Target, a bacterial MaoC-like domain-containing protein: MTDAAIVGRQYQCVVVDDLKRTQIVQYAGASGDYNPLHTDERYAVEVAKSPSVFAHGMLTAGMTAHGLRTLFGAAPVLRFGGRFLDKVWPGDSLTLTATVAGTQDQGDRHVVTLDLVTTNQRGRAVYKGSADLVLDPPTS

Starting minibinder: MEIYEVPVRFRAASGRVRTLYVYTDNPDAYAVSLGLDPRVRRHAWMRFEEGDDALQEFLDFHDRTIRRVLGR

All structures and effects on binding described here are computed predictions, not measurements.

## Variant 1: F10S/L34F

In the starting design, the first baseline, binder Phe10 grazes target Ser31, and binder loop residue Leu34 grazes target Phe54 and Lys87. With F10S/L34F, predicted binding stays put. Both new residues remain marginal to the interface, which may explain the tolerance. Neither edit is kept.

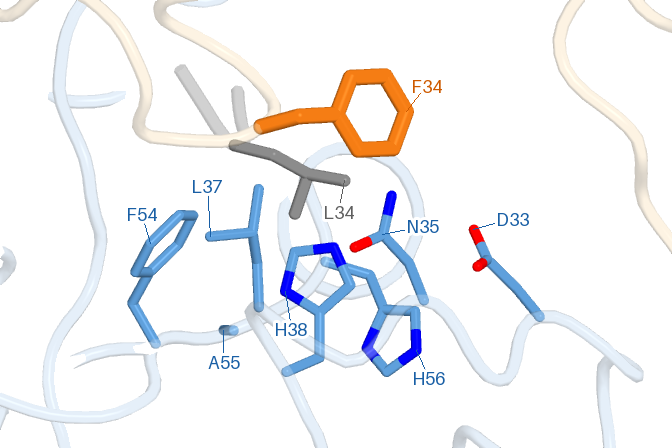
L34F near target Phe54 and His38, with the old side chain gray, the new one orange and target residues blue. Each close-up shows one of several predicted models, with close polar atoms joined by dashes; the text counts only contacts that most of the models share.

## Variant 2: A44M/F58D

Ala44, on the binder's third strand, pairs with the backbone of target Phe84, while Phe58 on the binder helix rests against target Met58, Ala61 and Phe80. A44M/F58D likely gives a far poorer binder than the baseline. No reliable pose emerges. Burying a carboxylate in a hydrophobic patch is a plausible cause, although the edits are not separated.

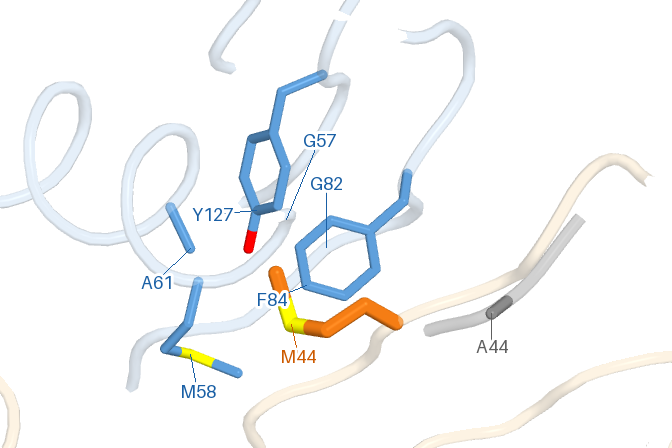
A44M near target Met58 and Phe84, with the variant laid onto the baseline pose.

## Variant 3: M46L/F48S

Binder Met46 touches target Met58, Phe80 and Phe84 and pairs with the Gly82 backbone; binder Phe48 pairs with target Phe80. Checked in silico, M46L/F48S looks like a downgrade. The pose shifts, Leu46 retains only target Phe80, and Ser48 has no stable partner. Backbone bonds to target Phe84 and Leu78 also disappear, suggesting that the strand pairing loosens.

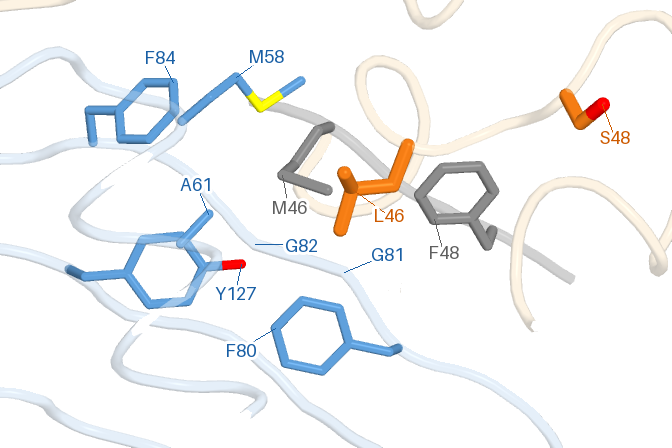
M46L/F48S beside target Met58, Phe80 and Phe84.

## Variant 4: R41Y/I66H

Binder strand residue Arg41 hydrogen-bonds to the target Leu85 backbone, and binder helix residue Ile66 lies against target Gly62, Met63 and His66. R41Y/I66H probably impairs binding. Tyr41 pairs with target Phe84, and the new histidine bonds to target Val15 and His66. These bonds may not repay the cost of burying a polar ring.

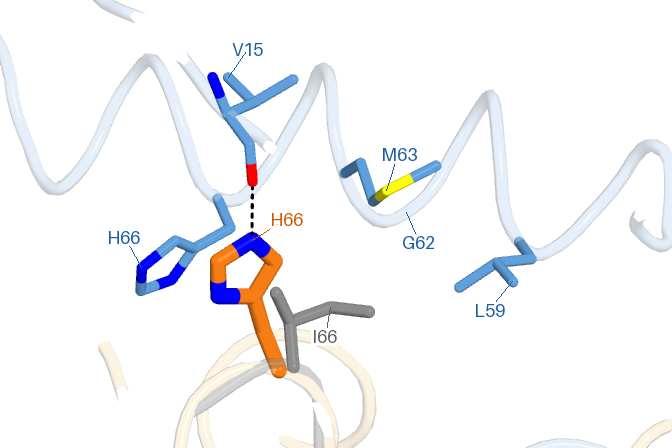
I66H among target Val15, Met63 and His66.

## Variant 5: S33V/R41G/E50D/H62Y

Binder Ser33 grazes target Lys87, while binder Arg41 bonds to target Leu85. Binder Glu50 engages target Leu78 and Arg109, and binder His62 hydrogen-bonds to target Tyr27. The binding outlook for these four edits is likely negative. Tyr62 bonds to the target Met58 backbone instead, and Val33 to that of target Gly57, but Gly41 and Asp50 largely disengage. The losses at both ends of the strand may outweigh the gains.

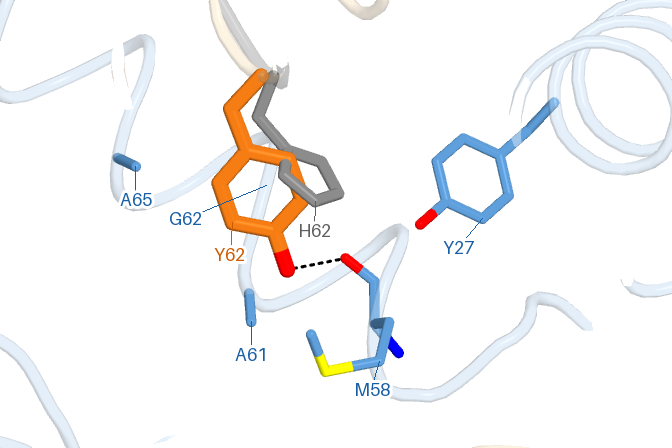
H62Y near target Tyr27, Met58 and Ala61.

## Variant 6: E49D/T65I

Binder loop residue Glu49 touches target Arg79, and binder helix residue Thr65 touches target Tyr27. With E49D/T65I, modelled binding holds steady. The shorter Asp49 mostly withdraws, while Ile65 adds target Ala30. The changes may be minor or may cancel, and the baseline stands.

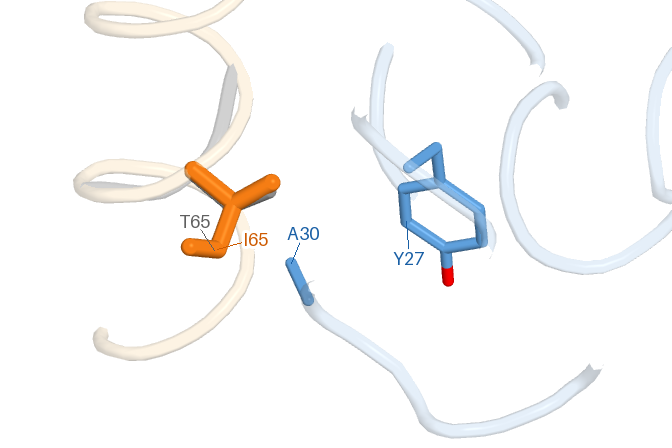
T65I beside target Tyr27 and Ala30.

## Variant 7: A44M/L70M

Binder Ala44 pairs with target Phe84, and Leu70, near the end of the binder helix, touches target Val16. A44M/L70M is likely on par with the baseline and is not kept. Met44 adds packing against target Phe84, and Met70 extends to target Leu19, Gln23 and Leu59, without evident benefit. Tolerance of Met44 here points to F58D as the likelier problem in variant 2.

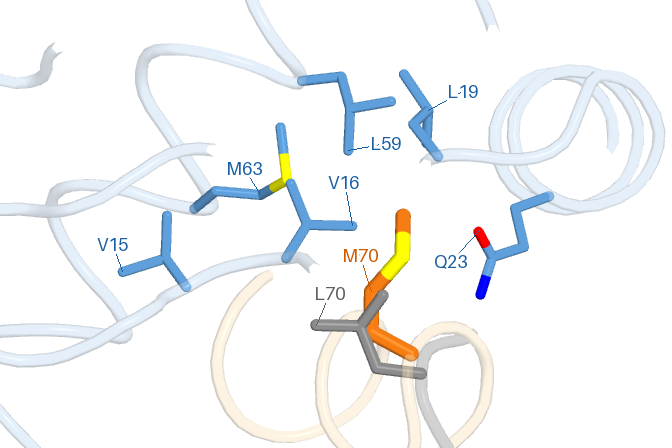
L70M among target Val16, Leu19, Gln23 and Leu59.

## Variant 8: S33G/L59R/D60A/R68G

On the binder helix, Leu59 touches target Val77 and Asp60 forms a salt bridge with target Arg69. Binder Ser33 and Arg68 skim target Lys87 and Ala30, respectively. In silico, the combination looks like a step down. The pose shifts, Arg59 bonds to the target Val77 backbone, and Ala60 has no lasting contact. Losing both nonpolar packing and a charge pair may unseat the helix.

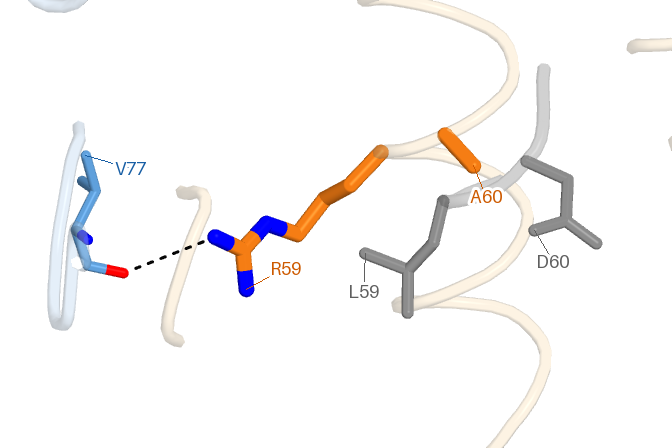
L59R/D60A near target Val77, with the old binder laid onto the new pose.

## Variant 9: F58Y/D63G

Binder Phe58 contacts target Met58, Ala61 and Phe80; binder Asp63 hydrogen-bonds to target His66 and touches Arg69. F58Y/D63G probably impairs binding severely. Tyr58 loses target Ala61, and Gly63 gives up the hydrogen bond. A hydroxyl in a nonpolar patch and a flexible glycine within the helix could both contribute.

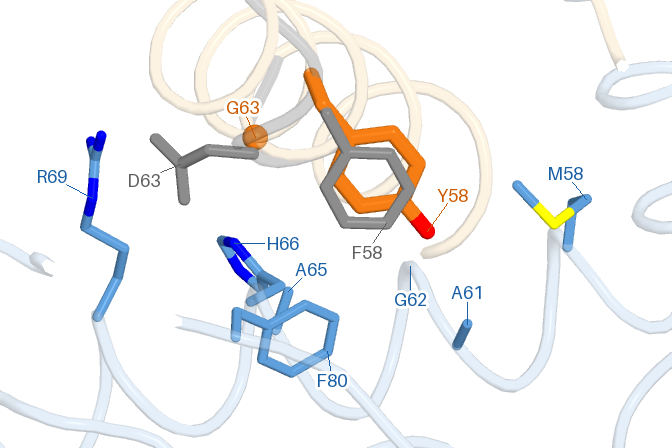
F58Y/D63G facing target Met58, Phe80, His66 and Arg69.

## Variant 10: E50D/H62W

Binder Glu50 pairs with target Leu78 and forms a salt bridge with Arg109, while binder His62 contacts target Tyr27 and Gly62. The binding outlook for E50D/H62W is likely neutral, so neither edit is kept. In a shifted pose, Trp62 preserves the bond to target Tyr27 and spreads over Met58, Ala61, Ala65 and Phe80. This may compensate for Asp50, which retains only packing against target Leu78.

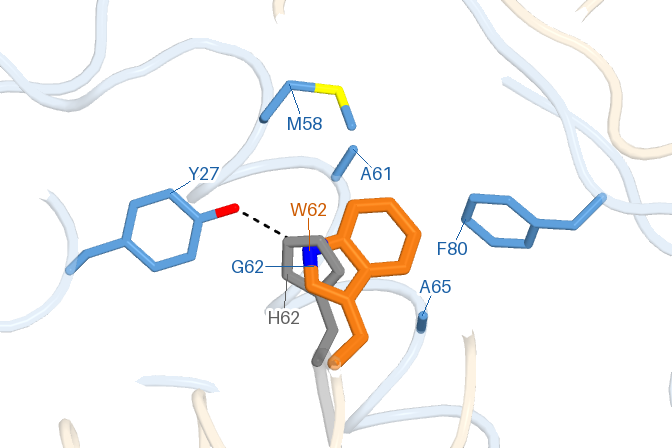
H62W among target Tyr27, Met58 and Phe80.

## Variant 11: E50D/F61Y/D63E/R72Q

Binder Glu50 engages target Leu78 and Arg109, and binder Phe61 covers target Ala30 and Ser31. Binder Asp63 and Arg72 both bond to target His66, the arginine also to Val15. With these edits, predicted binding goes down. Asp50 disengages, Tyr61 trades packing for a bond to the target Ala30 backbone, and Gln72 loses target Val15. Glu63 keeps its partners, so the cost more likely lies with the other edits.

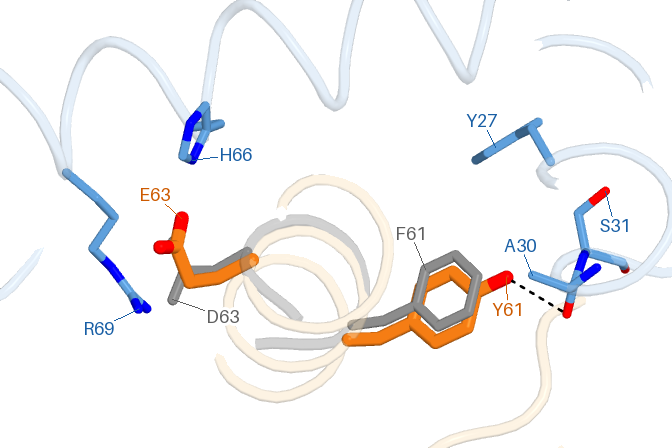
F61Y/D63E near target Ala30, Ser31, His66 and Arg69.

## Variant 12: R42S/H43S/A44I/F48K

Along the binder's third strand and the following loop, Arg42 grazes target Phe84, His43 has no stable partner, and Ala44 and Phe48 pair with target Phe84 and Phe80, respectively. R42S/H43S/A44I/F48K likely gives a far better binder and becomes the baseline.

The strand pairing slides by two residues: binder Ser42, Ile44 and Lys48 now form backbone bonds with target Phe84, Gly82 and Leu78, respectively. Ile44 also nestles against target Met58 and Phe84, while binder Val8, Leu20 and Val22 lose their contacts there. A branched, strand-favoring hydrophobic residue plausibly suits this register, but no single edit can be credited.

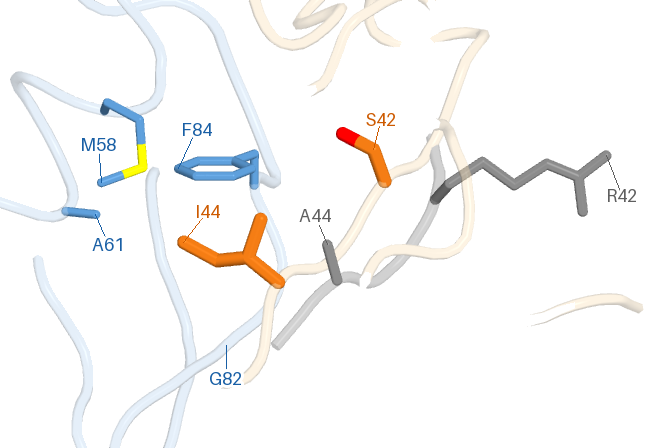
R42S/A44I near target Met58, Gly82 and Phe84, with the old binder laid onto the new pose.

## Variant 13: R41G/D63E

Binder Arg41 now lies against the similarly charged target Arg83. Binder Asp63 bonds to target His66 and forms a salt bridge with Arg69. Checked in silico, R41G/D63E looks like an upgrade, and both edits join the baseline. The Gly41 backbone bonds to target Arg83 and Phe84, while Glu63 keeps both partners without the salt bridge. Relief of charge repulsion is a plausible reason, and one that would not apply to R41G in variant 5.

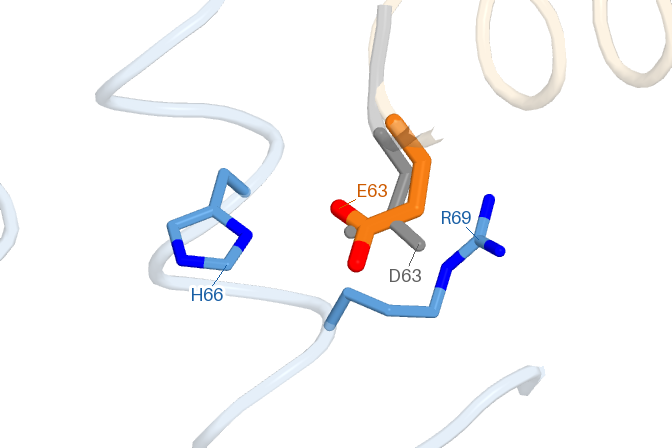
D63E beside target His66 and Arg69.

## Variant 14: V32D/E50D

In the binder's loops, Val32 skims target Gly32, and Glu50 no longer has a consistent partner. V32D/E50D probably weakens binding greatly. Neither aspartate holds a target contact, and binder Asp37 loses its bond to target Asn35. Added negative charge may disturb that loop, but the contacts do not explain the size of the drop.

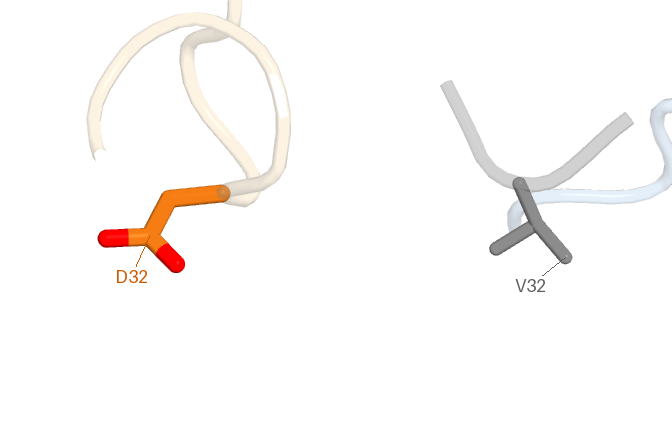
V32D, with the old binder laid onto the new pose and no target residue close enough to draw.

## Variant 15: M46F/V69H

Binder Met46 now pairs with and rests against target Phe80, while Val69 on the binder helix contacts target Gln23 and Gln26. The binding outlook for M46F/V69H is likely strongly negative. The complex cannot be modelled with confidence. Either rigid ring might crowd a site that suits a flexible or smaller side chain.

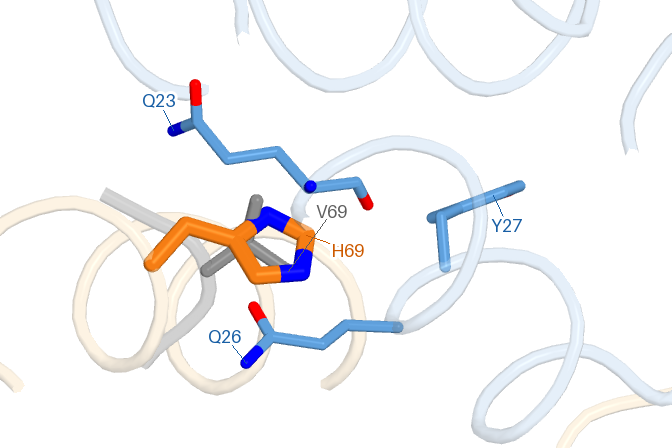
V69H near target Gln23, Gln26 and Tyr27.

## Variant 16: H62F/T65I

Binder His62 hydrogen-bonds to target Tyr27, which binder Thr65 also touches. With H62F/T65I, expected binding stays level, and the baseline stands. Phe62 cannot form that bond but adds target Met58 and Ala61, and Ile65 again reaches target Ala30. Extra nonpolar packing may offset the lost bond.

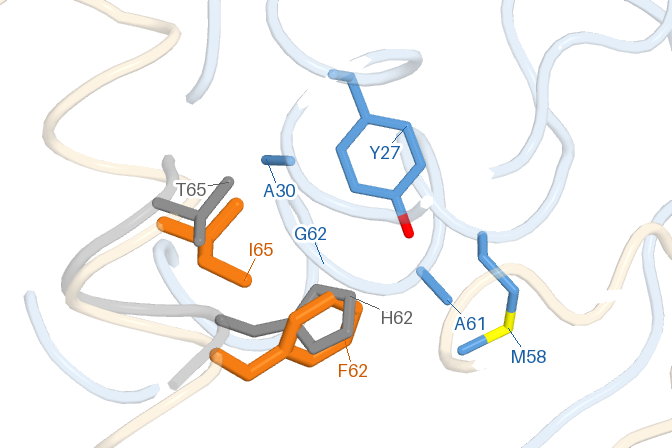
H62F/T65I beside target Tyr27, Ala30 and Met58.

## Variant 17: A31R/S33V/K48A/E63D

Binder loop residues Ala31 and Ser33 lack stable partners. Binder Lys48 pairs with target Leu78, and binder Glu63 contacts target His66 and Arg69. The edited design is likely a poorer binder than the baseline. Contacts at the edited positions are unchanged and do not explain this. Binder Arg47 does approach target Arg79, a possible source of repulsion.

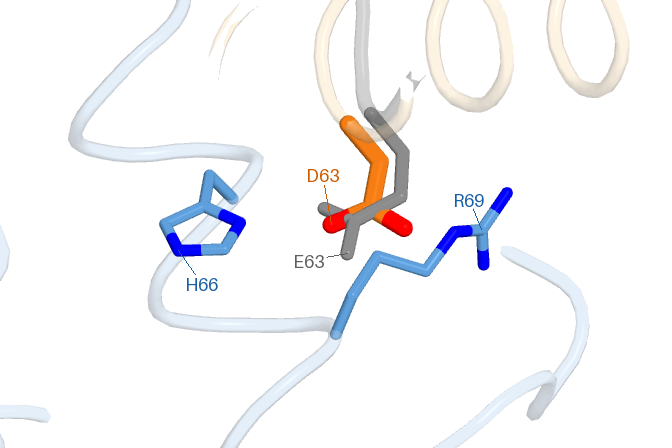
E63D beside target His66 and Arg69.

## Variant 18: R47W/L59P

Binder strand residue Arg47 brushes target Leu78 and Arg79, and binder Leu59 sits against target Val77. In silico, R47W/L59P looks like a major downgrade. No dependable pose is found. Proline lacks the amide hydrogen needed within a helix, making it the likelier cause, although the tryptophan is not tested alone.

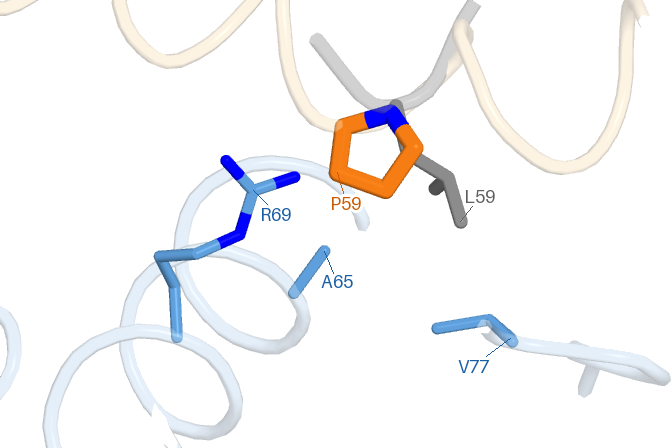
L59P near target Ala65, Arg69 and Val77, with the variant laid onto the baseline pose.

## Variant 19: K48I/L59A

Binder Lys48 and Leu59 contact the adjacent target residues Leu78 and Val77, respectively. K48I/L59A probably impairs binding sharply. Ile48 preserves the backbone pairing, but Ala59 loses target Val77 and instead bonds through its backbone to target Arg69. Together with variants 8 and 18, this suggests that leucine's packing matters, although no variant isolates it.

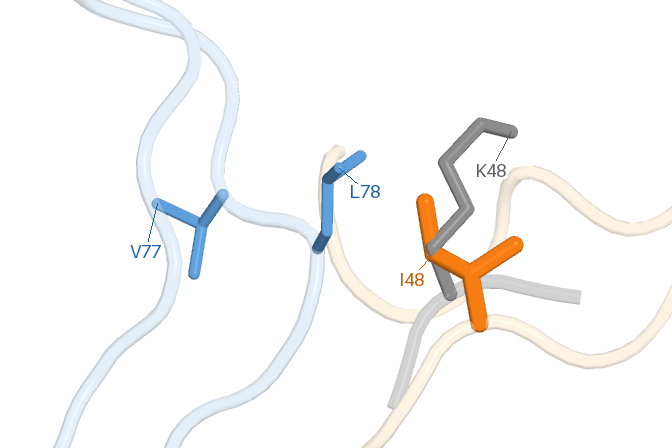
K48I beside target Val77 and Leu78.

## Final design and target preferences

The best design is variant 13, which carries R41G/R42S/H43S/A44I/F48K/D63E and is predicted to bind far better than the start.

Final sequence: MEIYEVPVRFRAASGRVRTLYVYTDNPDAYAVSLGLDPRVGSSIWMRKEEGDDALQEFLDFHERTIRRVLGR

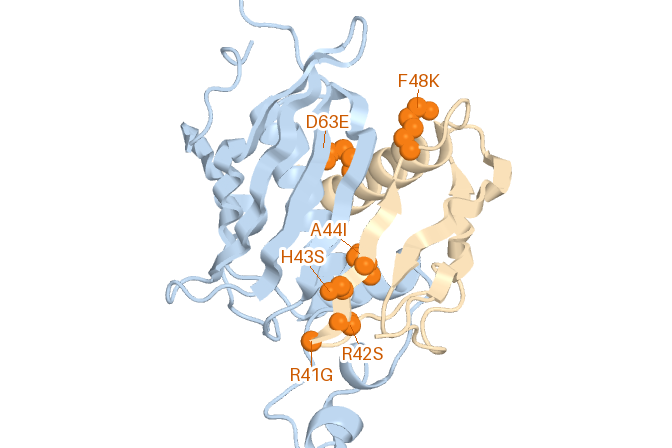
The final complex, with the target pale blue, the binder pale orange and side chains that differ from the start as orange spheres.

The predictions favor a binder strand paired with the target backbone from Leu78 to Phe84, through binder positions 41, 42, 44, 46 and 48. The preferred combination has small, uncharged residues at 41 and 42, isoleucine at 44 against target Met58 and Phe84, methionine at 46 against target Phe80, and lysine at 48.

On the binder helix, they favor hydrophobic side chains at 58, 59, 66 and 69, facing target Met58, Val77, Met63 and Gln23, respectively, and acidic ones at 60 and 63, facing target Arg69 and His66. Binder position 62 appears to accept histidine, phenylalanine or tryptophan, while extra packing at 65 or 70 brings no evident gain.

Judging from edits made in combination, the predictions disfavor polar groups at binder 58 or 66, loss of leucine at 59, glycine or proline within the helix, rings at 46 and 69 together, an acid at 32, and positive charge beside target Arg83.